Q: The target is a transcriptional regulator from Hyphomicrobiales, possibly just one domain of it: MSELDDMRDALRRAIRKAGGPSVIGLAAGISQQAVGQWEICPPLRVLIVERCSGVSRYELRPDLYPLEGAPGAAGHEMQAPNGAAA

The starting binder is a nanobody: QVQLQQSGGGLVQAGGSLRLSCAASGRNVSDYDMGWFRQAPGKEREFVGGIIAGSGLTTYADSVRGRFTISRDDAKATVYLQMNSLKPEDTAVYYCATDRGGRDGSSPEGIIIWGQGTQVTVSS

Predicted complex (target, then binder):
């Protein structure tokens, strides 16, 4: 399965575990209908959704929250990220 | 569309403080999620913290909780990262980030717009 499909599944699971989109909407200050239109967890609301649902940040957005295979103490082999994006 | 202009980095001694700024042209910063990521040499980019649209609820990575504070100023269209009690481990390029989605959140696939980055160096 693709990483994108995994993120879609994680969000759907998070909404279910939270008890519905209204719970997440209340926490985020938006309607349940707006939450229902999310395809994957919004990149800056991951910790809020984790708190509401118990679905981990590592499942919701593995592209933004690396697991233990990315120790954060590696040398200078990693490239800098793209600066500004349009 | 929106562009993020960062400022405020530099060199500081351990234990010191810095404030980073991120000015967002063409939008009210309270209408969009805003946040900060950082990347140290040889490491993957990591989330530092964010402030969500409307309510202004803030979230922080565990490594910076209690030391860093995010705020926003609608009149200046600017988001700030106040960094206190800085450690050498905080040395990184810091990137301001925003979501294209408004108060409702992301368009499909959660698109991030990045600032140009600013270097923060904390000497021991």
């Amino acid at each position: 399965m693709s990483e994108l499909d995994d993120m879609r599944d994680a969000l759907r699971r998070a909404i279910r575990k939270a008890g519905g989109p209204s719970v997440i909407g209340l926490a985020a200050g938006i309607s349940q209908q707006a939450v229902g239109q999310w395809e994957i967890c919004p990149p800056l609301r991951v910790l809020i959704v984790e708190r509401c649902s118990g679905v981990s940040r590592y499942e919701l957005r593995p592209d933004l929250y690396p697991l233990e295979g990315a120790p954060g103490a590696a040398g200078h082999e990693m490239q800098a990220p793209n600066g500004a994006a349009a | 569309q929106v562009q993020l202009q960062q400022s405020g980095g530099g060199l500081v001694q351990a234990g010191g403080s810095l404030r980073l700024s991120c000015a967002a042209s063409g939008r009210n910063v309270s209408d969009y999620d805003m946040g900060w990521f950082r990347q140290a040499p040889g490491k993957e980019r990591e989330f530092v913290g964010g402030i969500i649209a409307g309510s202004g609820l803030t979230t922080y990575a565990d490594s910076v909780r209690g030391r860093f504070t995010i705020s926003r100023d609608d009149a200046k269209a600017t988001v700030y990262l106040q960094m206190n009690s800085l450690k050498p481990e905080d040395t990184a390029v810091y990137y301001c980030a925003t979501d294209r989605g408004g108060r409702d959140g992301s368009s499909p696939e959660g698109i991030i717009i990045w600032g140009q980055g600013t270097q923060v160096t904390v000497s021991s």

Where do they meet?

A: Around the target's Pro43, Leu44, Arg45 and nearby hydrophobic residues. The nanobody's framework Phe37 and Phe47 lie against target Leu44, CDR2 meets target Ile48, and CDR3 reaches target Trp38 and Glu39. Numbering is sequential along each chain, with no antibody scheme. All structures and binding effects here are model predictions, not experimental findings.

Q: The starting binder is our parent sequence. Its Met34 grazes target Leu44, Arg103 makes a backbone hydrogen bond with target Arg45, and Ile112 packs on target Pro43 and Leu64. What's the verdict on Met34Val + Arg103Glu + Ile112His?

A: Unfavourable, with far weaker predicted binding and no reliable pose. Histidine may be too polar for that hydrophobic patch, but any of the swaps could be responsible.

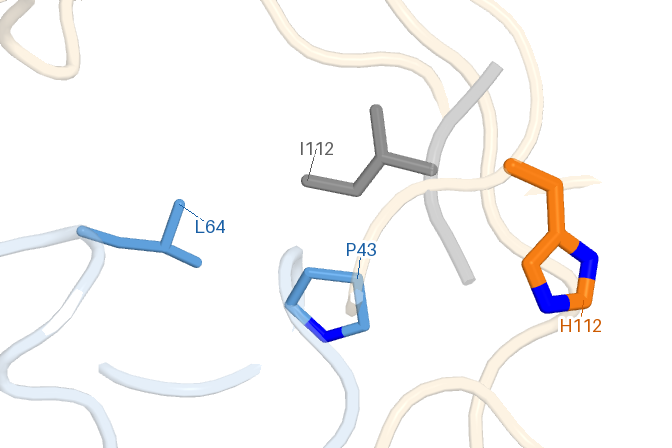
Ile112His is overlaid on the parent's pose by target Pro43 and Leu64, with the old side chain gray, the new one orange and target residues blue. Dashes in these pictures mark polar contacts in a single prediction; the description keeps to bonds found in a majority of the models.

Q: Leu57 in CDR2 rests on target Ile48, while Ile113 has no steady contact. If Leu57Asn + Ile113Asp were the only difference, would binding remain the same?

A: No, it is predicted to decrease. The pose shifts, Asn57 hydrogen-bonds to the backbone of target Gly29, and binder Gly110 gains a backbone hydrogen bond with target Arg61. These may not repay the lost hydrophobic packing, though Asp113, still out of contact, could also matter.

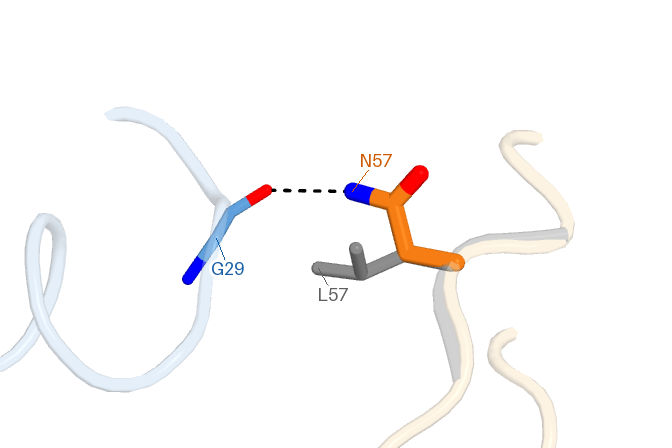
Leu57Asn is shown near target Gly29.

Q: Ser55 in CDR2 has no steady contact, and Ser106 in CDR3 brushes target Trp38, Pro42 and Pro43. Does Ser55Ile + Ser106Thr tend to improve or spoil binding?

A: It tends to improve predicted binding, and this design becomes the parent sequence. Ile55 packs on target Gly29, while Thr106 skims target Ala34, Gln37 and Trp38. The pose shifts, adding the bond between Gly110 and target Arg61 and loosening Pro108 from target Glu39. Glycine leaves the target's backbone exposed, and covering it with isoleucine plausibly helps.

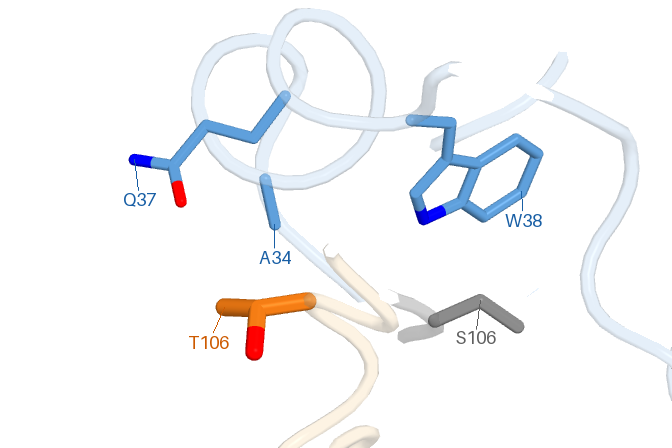
Ser106Thr is shown with target Ala34, Gln37 and Trp38.

Q: Ile55 now covers target Gly29, and Asp99 lies against target Pro43. Would Ile55Asn + Asp99Trp make the binder better?

A: Probably not; it looks far worse, and the model cannot place it confidently. Asparagine gives up a nonpolar surface, and tryptophan may be too large for the space beside the target's proline.

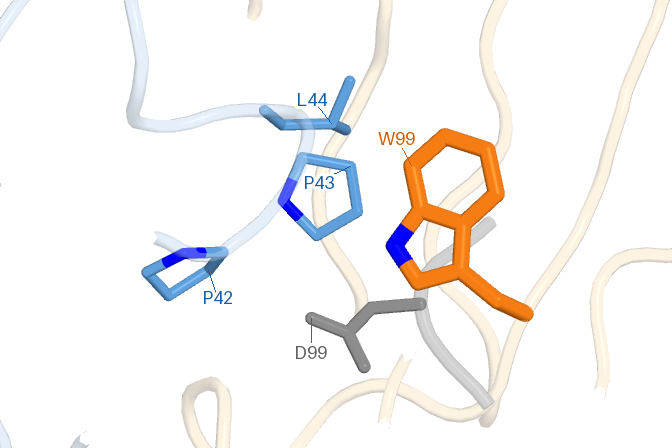
Asp99Trp is shown with target Pro42, Pro43 and Leu44.

Q: Asp33 in CDR1 packs on target Leu44 and Arg45, forming a salt bridge with the latter. Thr98 grazes the same leucine. Is Asp33Arg + Thr98Arg a favourable change?

A: No, it is predicted to be strongly unfavourable, with no dependable pose. It removes the partner of target Arg45 and brings two positive charges nearby, so repulsion is a likely cause.

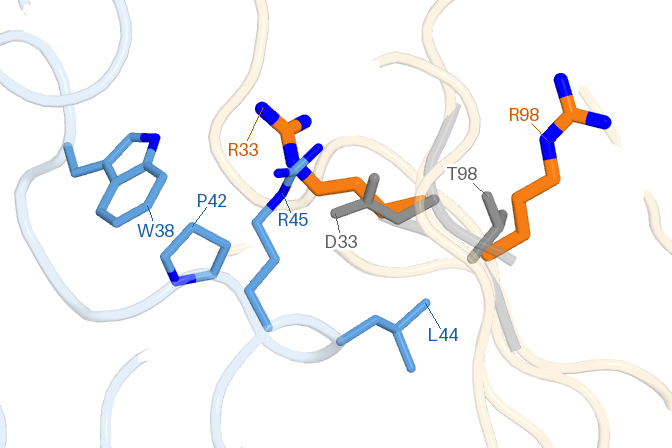
Asp33Arg + Thr98Arg is overlaid on the parent's pose by target Trp38, Pro42, Leu44 and Arg45.

Q: Gly35 lightly touches target Leu44, Asp104 now just brushes target Ile30, and Gly110 has its backbone bond with target Arg61. Is the interaction likely to be reinforced by Gly35Lys + Asp104Asn + Gly110Tyr?

A: No, it is likely to be badly undermined, and no convincing complex emerges. Both glycines may occupy spots too tight for large side chains.

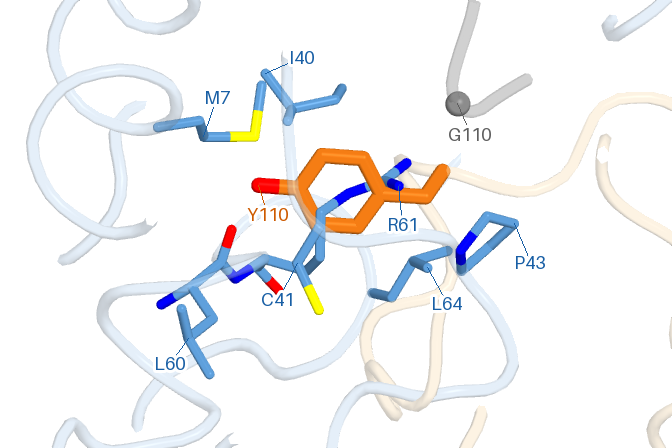
Gly110Tyr is overlaid on the parent's pose among target residues including Ile40, Pro43, Arg61 and Leu64.

Q: Asp33 pairs with target Arg45, Ile52 packs on target Ala28, Arg45 and Ile48, and Ser107 meets target Pro42. What's the verdict on Asp33Leu + Ile52Val + Ser107Val?

A: Unfavourable: predicted binding is much weaker and the pose uncertain. Leucine cannot form the salt bridge, and the shorter Val52 may fill its space less well.

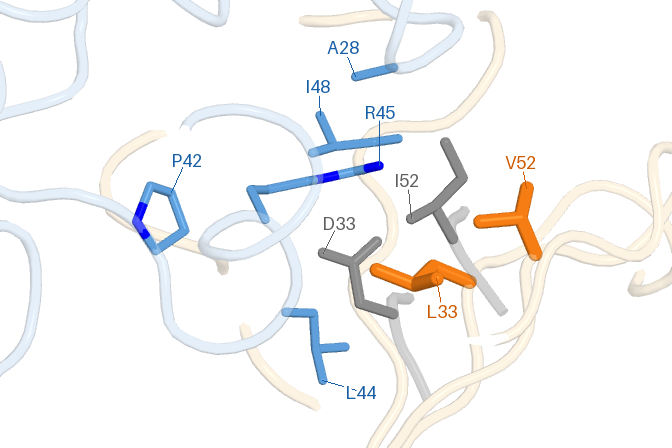
Asp33Leu + Ile52Val is shown with target Ala28, Pro42, Leu44, Arg45 and Ile48.

Q: Besides those Asp33 and Ser107 contacts, Pro108 skims target Gln37 and Glu39. With only Asp33Met + Ser107Val + Pro108Lys changed, would binding remain the same?

A: No, it is expected to fall sharply, again without a trustworthy pose. Keeping Ile52 is not enough. The missing salt bridge is a suspect, but so is Val107, which both designs share.

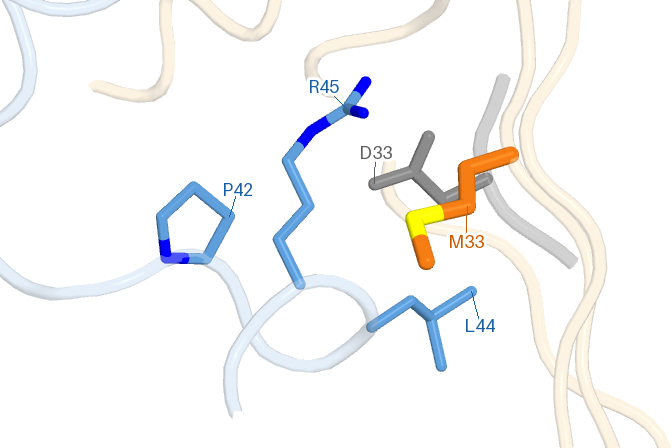
Asp33Met is shown with target Pro42, Leu44 and Arg45.

Q: Gly35 and Ala97 each make slight contact with target Leu44. Does Gly35Met + Ala97Pro improve or spoil binding?

A: It spoils it badly in the prediction. Met35 packs on target Leu44 and Leu47, but Pro97 has no steady contact and the pose shifts. Ile52 leaves target Ala28 and Arg45, and framework Glu44 leaves target Pro66. Methionine may wedge the surfaces apart, or proline may distort the base of CDR3.

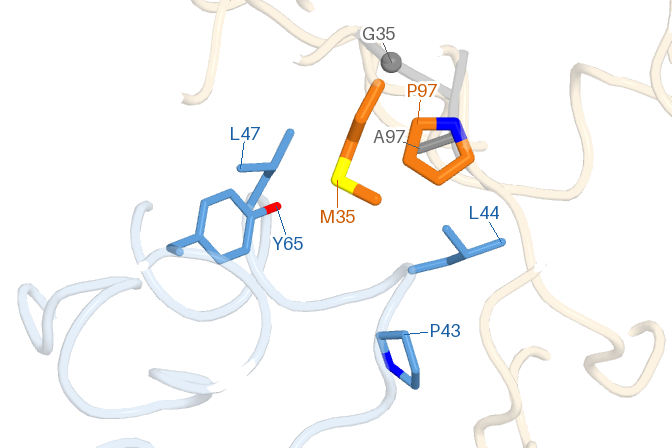
Gly35Met + Ala97Pro is shown with target Pro43, Leu44, Leu47 and Tyr65.

Q: Pro108 sits loosely by target Gln37 and Glu39, and Ile112 rests on target Pro43. Would Pro108Lys + Ile112Val make the binder better?

A: Probably not; predicted binding looks about unchanged, so the parent sequence stays. Lys108 packs on target Glu39, and their backbones share a hydrogen bond. Val112 meets target Pro43 and Leu64. Both swaps seem tolerated, but the added contacts bring no clear gain.

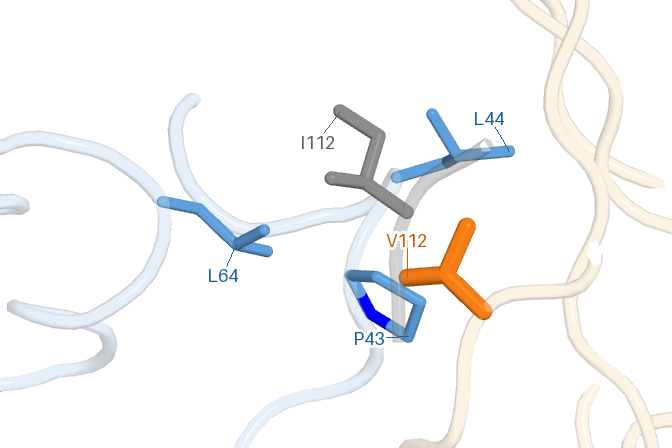
Ile112Val is shown with target Pro43, Leu44 and Leu64.

Q: Asp104 brushes target Ile30, Glu109 brushes target Ile40, and Ile112 packs on target Pro43. Is Asp104Arg + Glu109Leu + Ile112Leu favourable?

A: Yes, it is predicted to be favourable, and this is the new parent sequence. Arg104 packs on target Ala34, hydrogen-bonds to Gln37 and makes a backbone bond with Trp38. Leu109 lies against target Leu4, Glu39 and Ile40, and Leu112 against target Pro43 and Leu44, although Ile52 slips off target Arg45. Arginine's reach may help, as may removing negative charge near target Glu39; the credit cannot be divided.

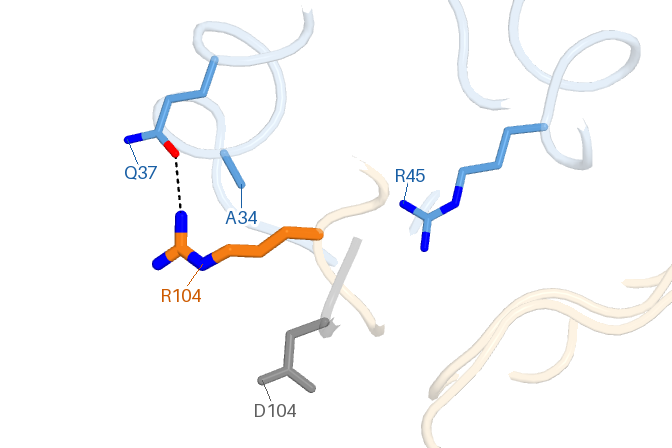
Asp104Arg is shown with target Ala34, Gln37 and Arg45.

Q: Thr106 now packs on target Gln37, while Asn28 and Ser107 have no steady contact. Is the interaction likely to be reinforced by Asn28Thr + Thr106Gly + Ser107Gly?

A: Yes, likely reinforced, and this design takes over as the parent sequence. Gly106 only grazes target Pro42 and Pro43, while Thr28 and Gly107 stay out of contact. The gains lie elsewhere: Arg104 adds packing on target Gln37 and a backbone bond with target Arg45, which Ile52 also touches again. The glycines may give CDR3 room and flexibility to settle.

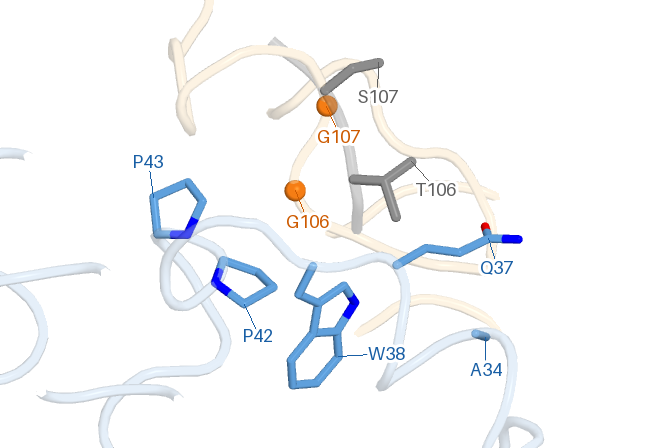
Thr106Gly + Ser107Gly is shown with target Ala34, Gln37, Trp38, Pro42 and Pro43.

Q: Asp33 keeps its salt bridge, Leu57 rests on target Ile48, and Leu112 covers target Pro43, Leu44 and Leu64. What's the verdict on Asp33Asn + Leu57Arg + Leu112Thr?

A: Very unfavourable in the model, which finds no reliable pose. Asparagine keeps aspartate's shape but loses its charge, and two hydrophobic contacts turn more polar, so several causes are plausible.

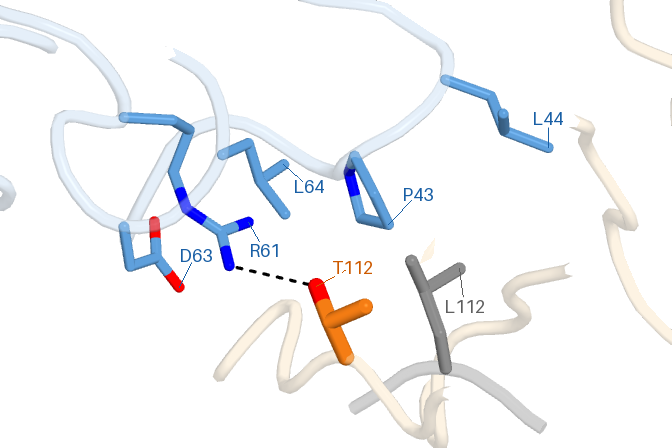
Leu112Thr is shown with target Pro43, Leu44, Arg61, Asp63 and Leu64.

Q: Ile55 packs on target Ala28 and Gly29, Leu109 now only skims target Leu4, Glu39, Ile40 and Arg61, and Leu112 covers its hydrophobic patch. Would binding stay the same with just Ile55Asn + Leu109Gly + Leu112Ile?

A: No, it is predicted to drop steeply. Asn55 merely brushes target Gly29, Gly109 grazes target Ile40 and Pro42, and Ile112 keeps target Pro43 and Leu64 but misses Leu44. In the shifted pose, Gly105 and Gly107 gain backbone bonds around target Gln37 and Trp38, while Arg103 loses its bond and Arg104 its packing. The new bonds apparently cannot make up for those losses.

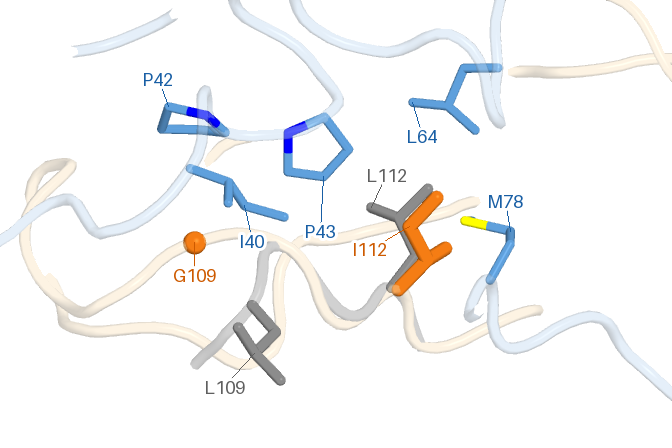
Leu112Ile + Leu109Gly is shown with target Ile40, Pro42, Pro43, Leu64 and Met78.

Q: Asp33 and Arg103 both engage target Arg45, and Met34 grazes target Leu44. Does Asp33Met + Met34Ala + Arg103Ile improve or spoil binding?

A: It is predicted to spoil it severely, leaving no credible pose. Ser107Val is absent this time, which strengthens the suspicion about losing Asp33. However, Met34 usually points into a nanobody's core, so alanine could also unsettle the fold.

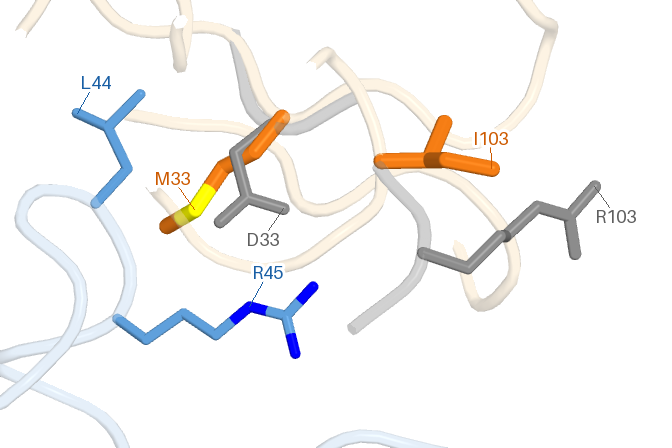
Asp33Met + Arg103Ile is overlaid on the parent's pose by target Leu44 and Arg45.

Q: Ala97 barely reaches target Leu44, and Arg104 engages target Ala34, Gln37, Trp38 and Arg45. Would Ala97Ile + Arg104Trp make the binder better?

A: Probably not; the prediction looks far worse. Trp104 packs on target Ile30, without arginine's hydrogen bonds. Ile97 packs on target Leu44, but the pose shifts, with Phe37 and Phe47 losing that leucine and Glu44 losing target Pro66. Added bulk may displace the framework.

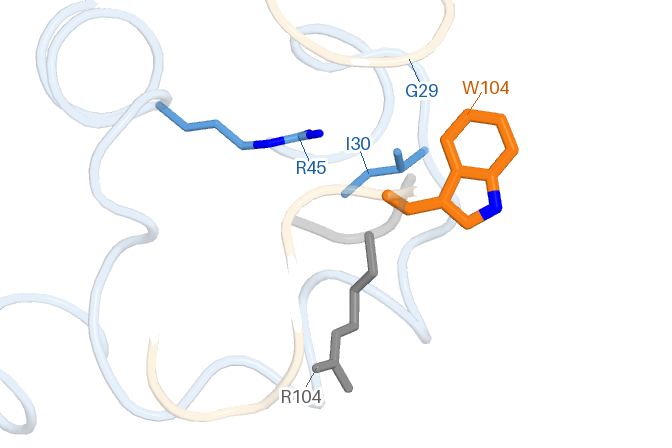
Arg104Trp is shown with target Gly29, Ile30 and Arg45.

Q: Next to Arg104 and its contacts, Gly105 brushes target Trp38, Pro42 and Arg45. Leu112 sits on target Pro43, Leu44 and Leu64. Is Arg104Leu + Gly105Arg + Leu112Met favourable?

A: No, predicted binding is much weaker. Leu104 retains only the backbone bond with target Arg45. Arg105 packs on target Ile30 and Ala34 and takes over the backbone bond with Trp38, while Met112 misses target Leu64. The pose shifts, bringing Pro108 and Leu109 against target Glu39 but breaking Arg103's bond. Moving arginine along one position does not restore the hydrogen bond to target Gln37, which may contribute.

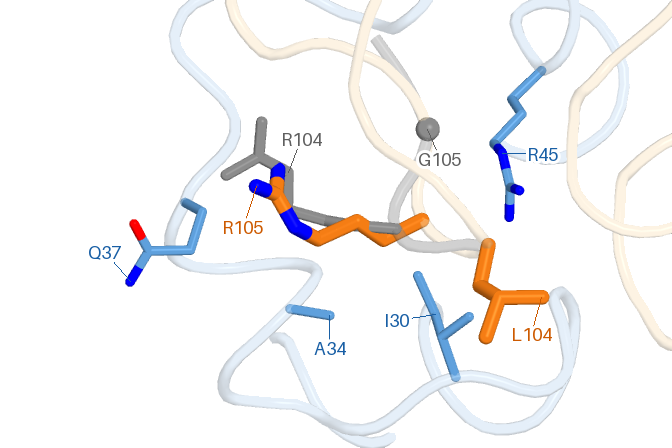
Arg104Leu + Gly105Arg is shown with target Ile30, Ala34, Gln37 and Arg45.

Q: Which design is best overall?

A: The one carrying Asn28Thr + Ser55Ile + Asp104Arg + Ser106Gly + Ser107Gly + Glu109Leu + Ile112Leu relative to the start. It is predicted to bind far better, with a confidently modelled interface: QVQLQQSGGGLVQAGGSLRLSCAASGRTVSDYDMGWFRQAPGKEREFVGGIIAGIGLTTYADSVRGRFTISRDDAKATVYLQMNSLKPEDTAVYYCATDRGGRRGGGPLGILIWGQGTQVTVSS

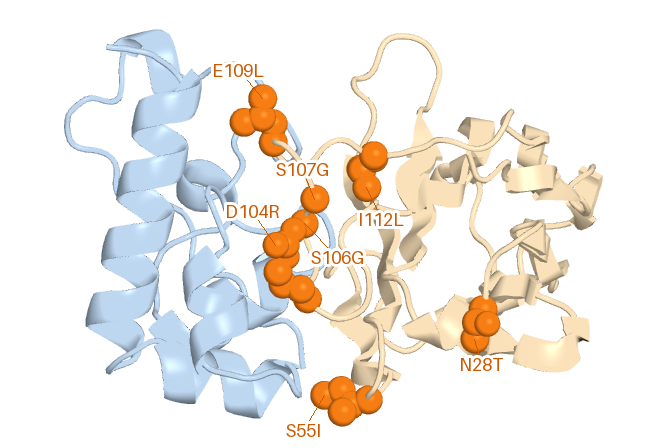
The final complex shows the target in pale blue, the binder in pale orange and side chains that differ from the start as orange spheres.

Q: What does this target want from a binder?

A: The predictions favour hydrophobic cover around a salt bridge, though swaps always come in groups, so individual roles are inferred. Binder Phe37, Phe47 and Leu112 together cover target Pro43, Leu44, Leu47, Leu64 and Tyr65. Aliphatic side chains at binder positions 52, 55 and 57, along with Thr59, suit the surface around target Ala28, Gly29 and Ile48. Asp33 supplies the negative charge for target Arg45, and every design replacing it loses a dependable pose.

In CDR3, the predictions favour arginine at 104 reaching target Gln37, glycines at 106 and 107, and leucine at 109, with the backbone bonds of Arg103 and Gly110 preserved. They argue against polar replacements at 55, 57 and 112, and against bulk at 35 and 97, where extra contact with target Leu44 comes with lost packing elsewhere.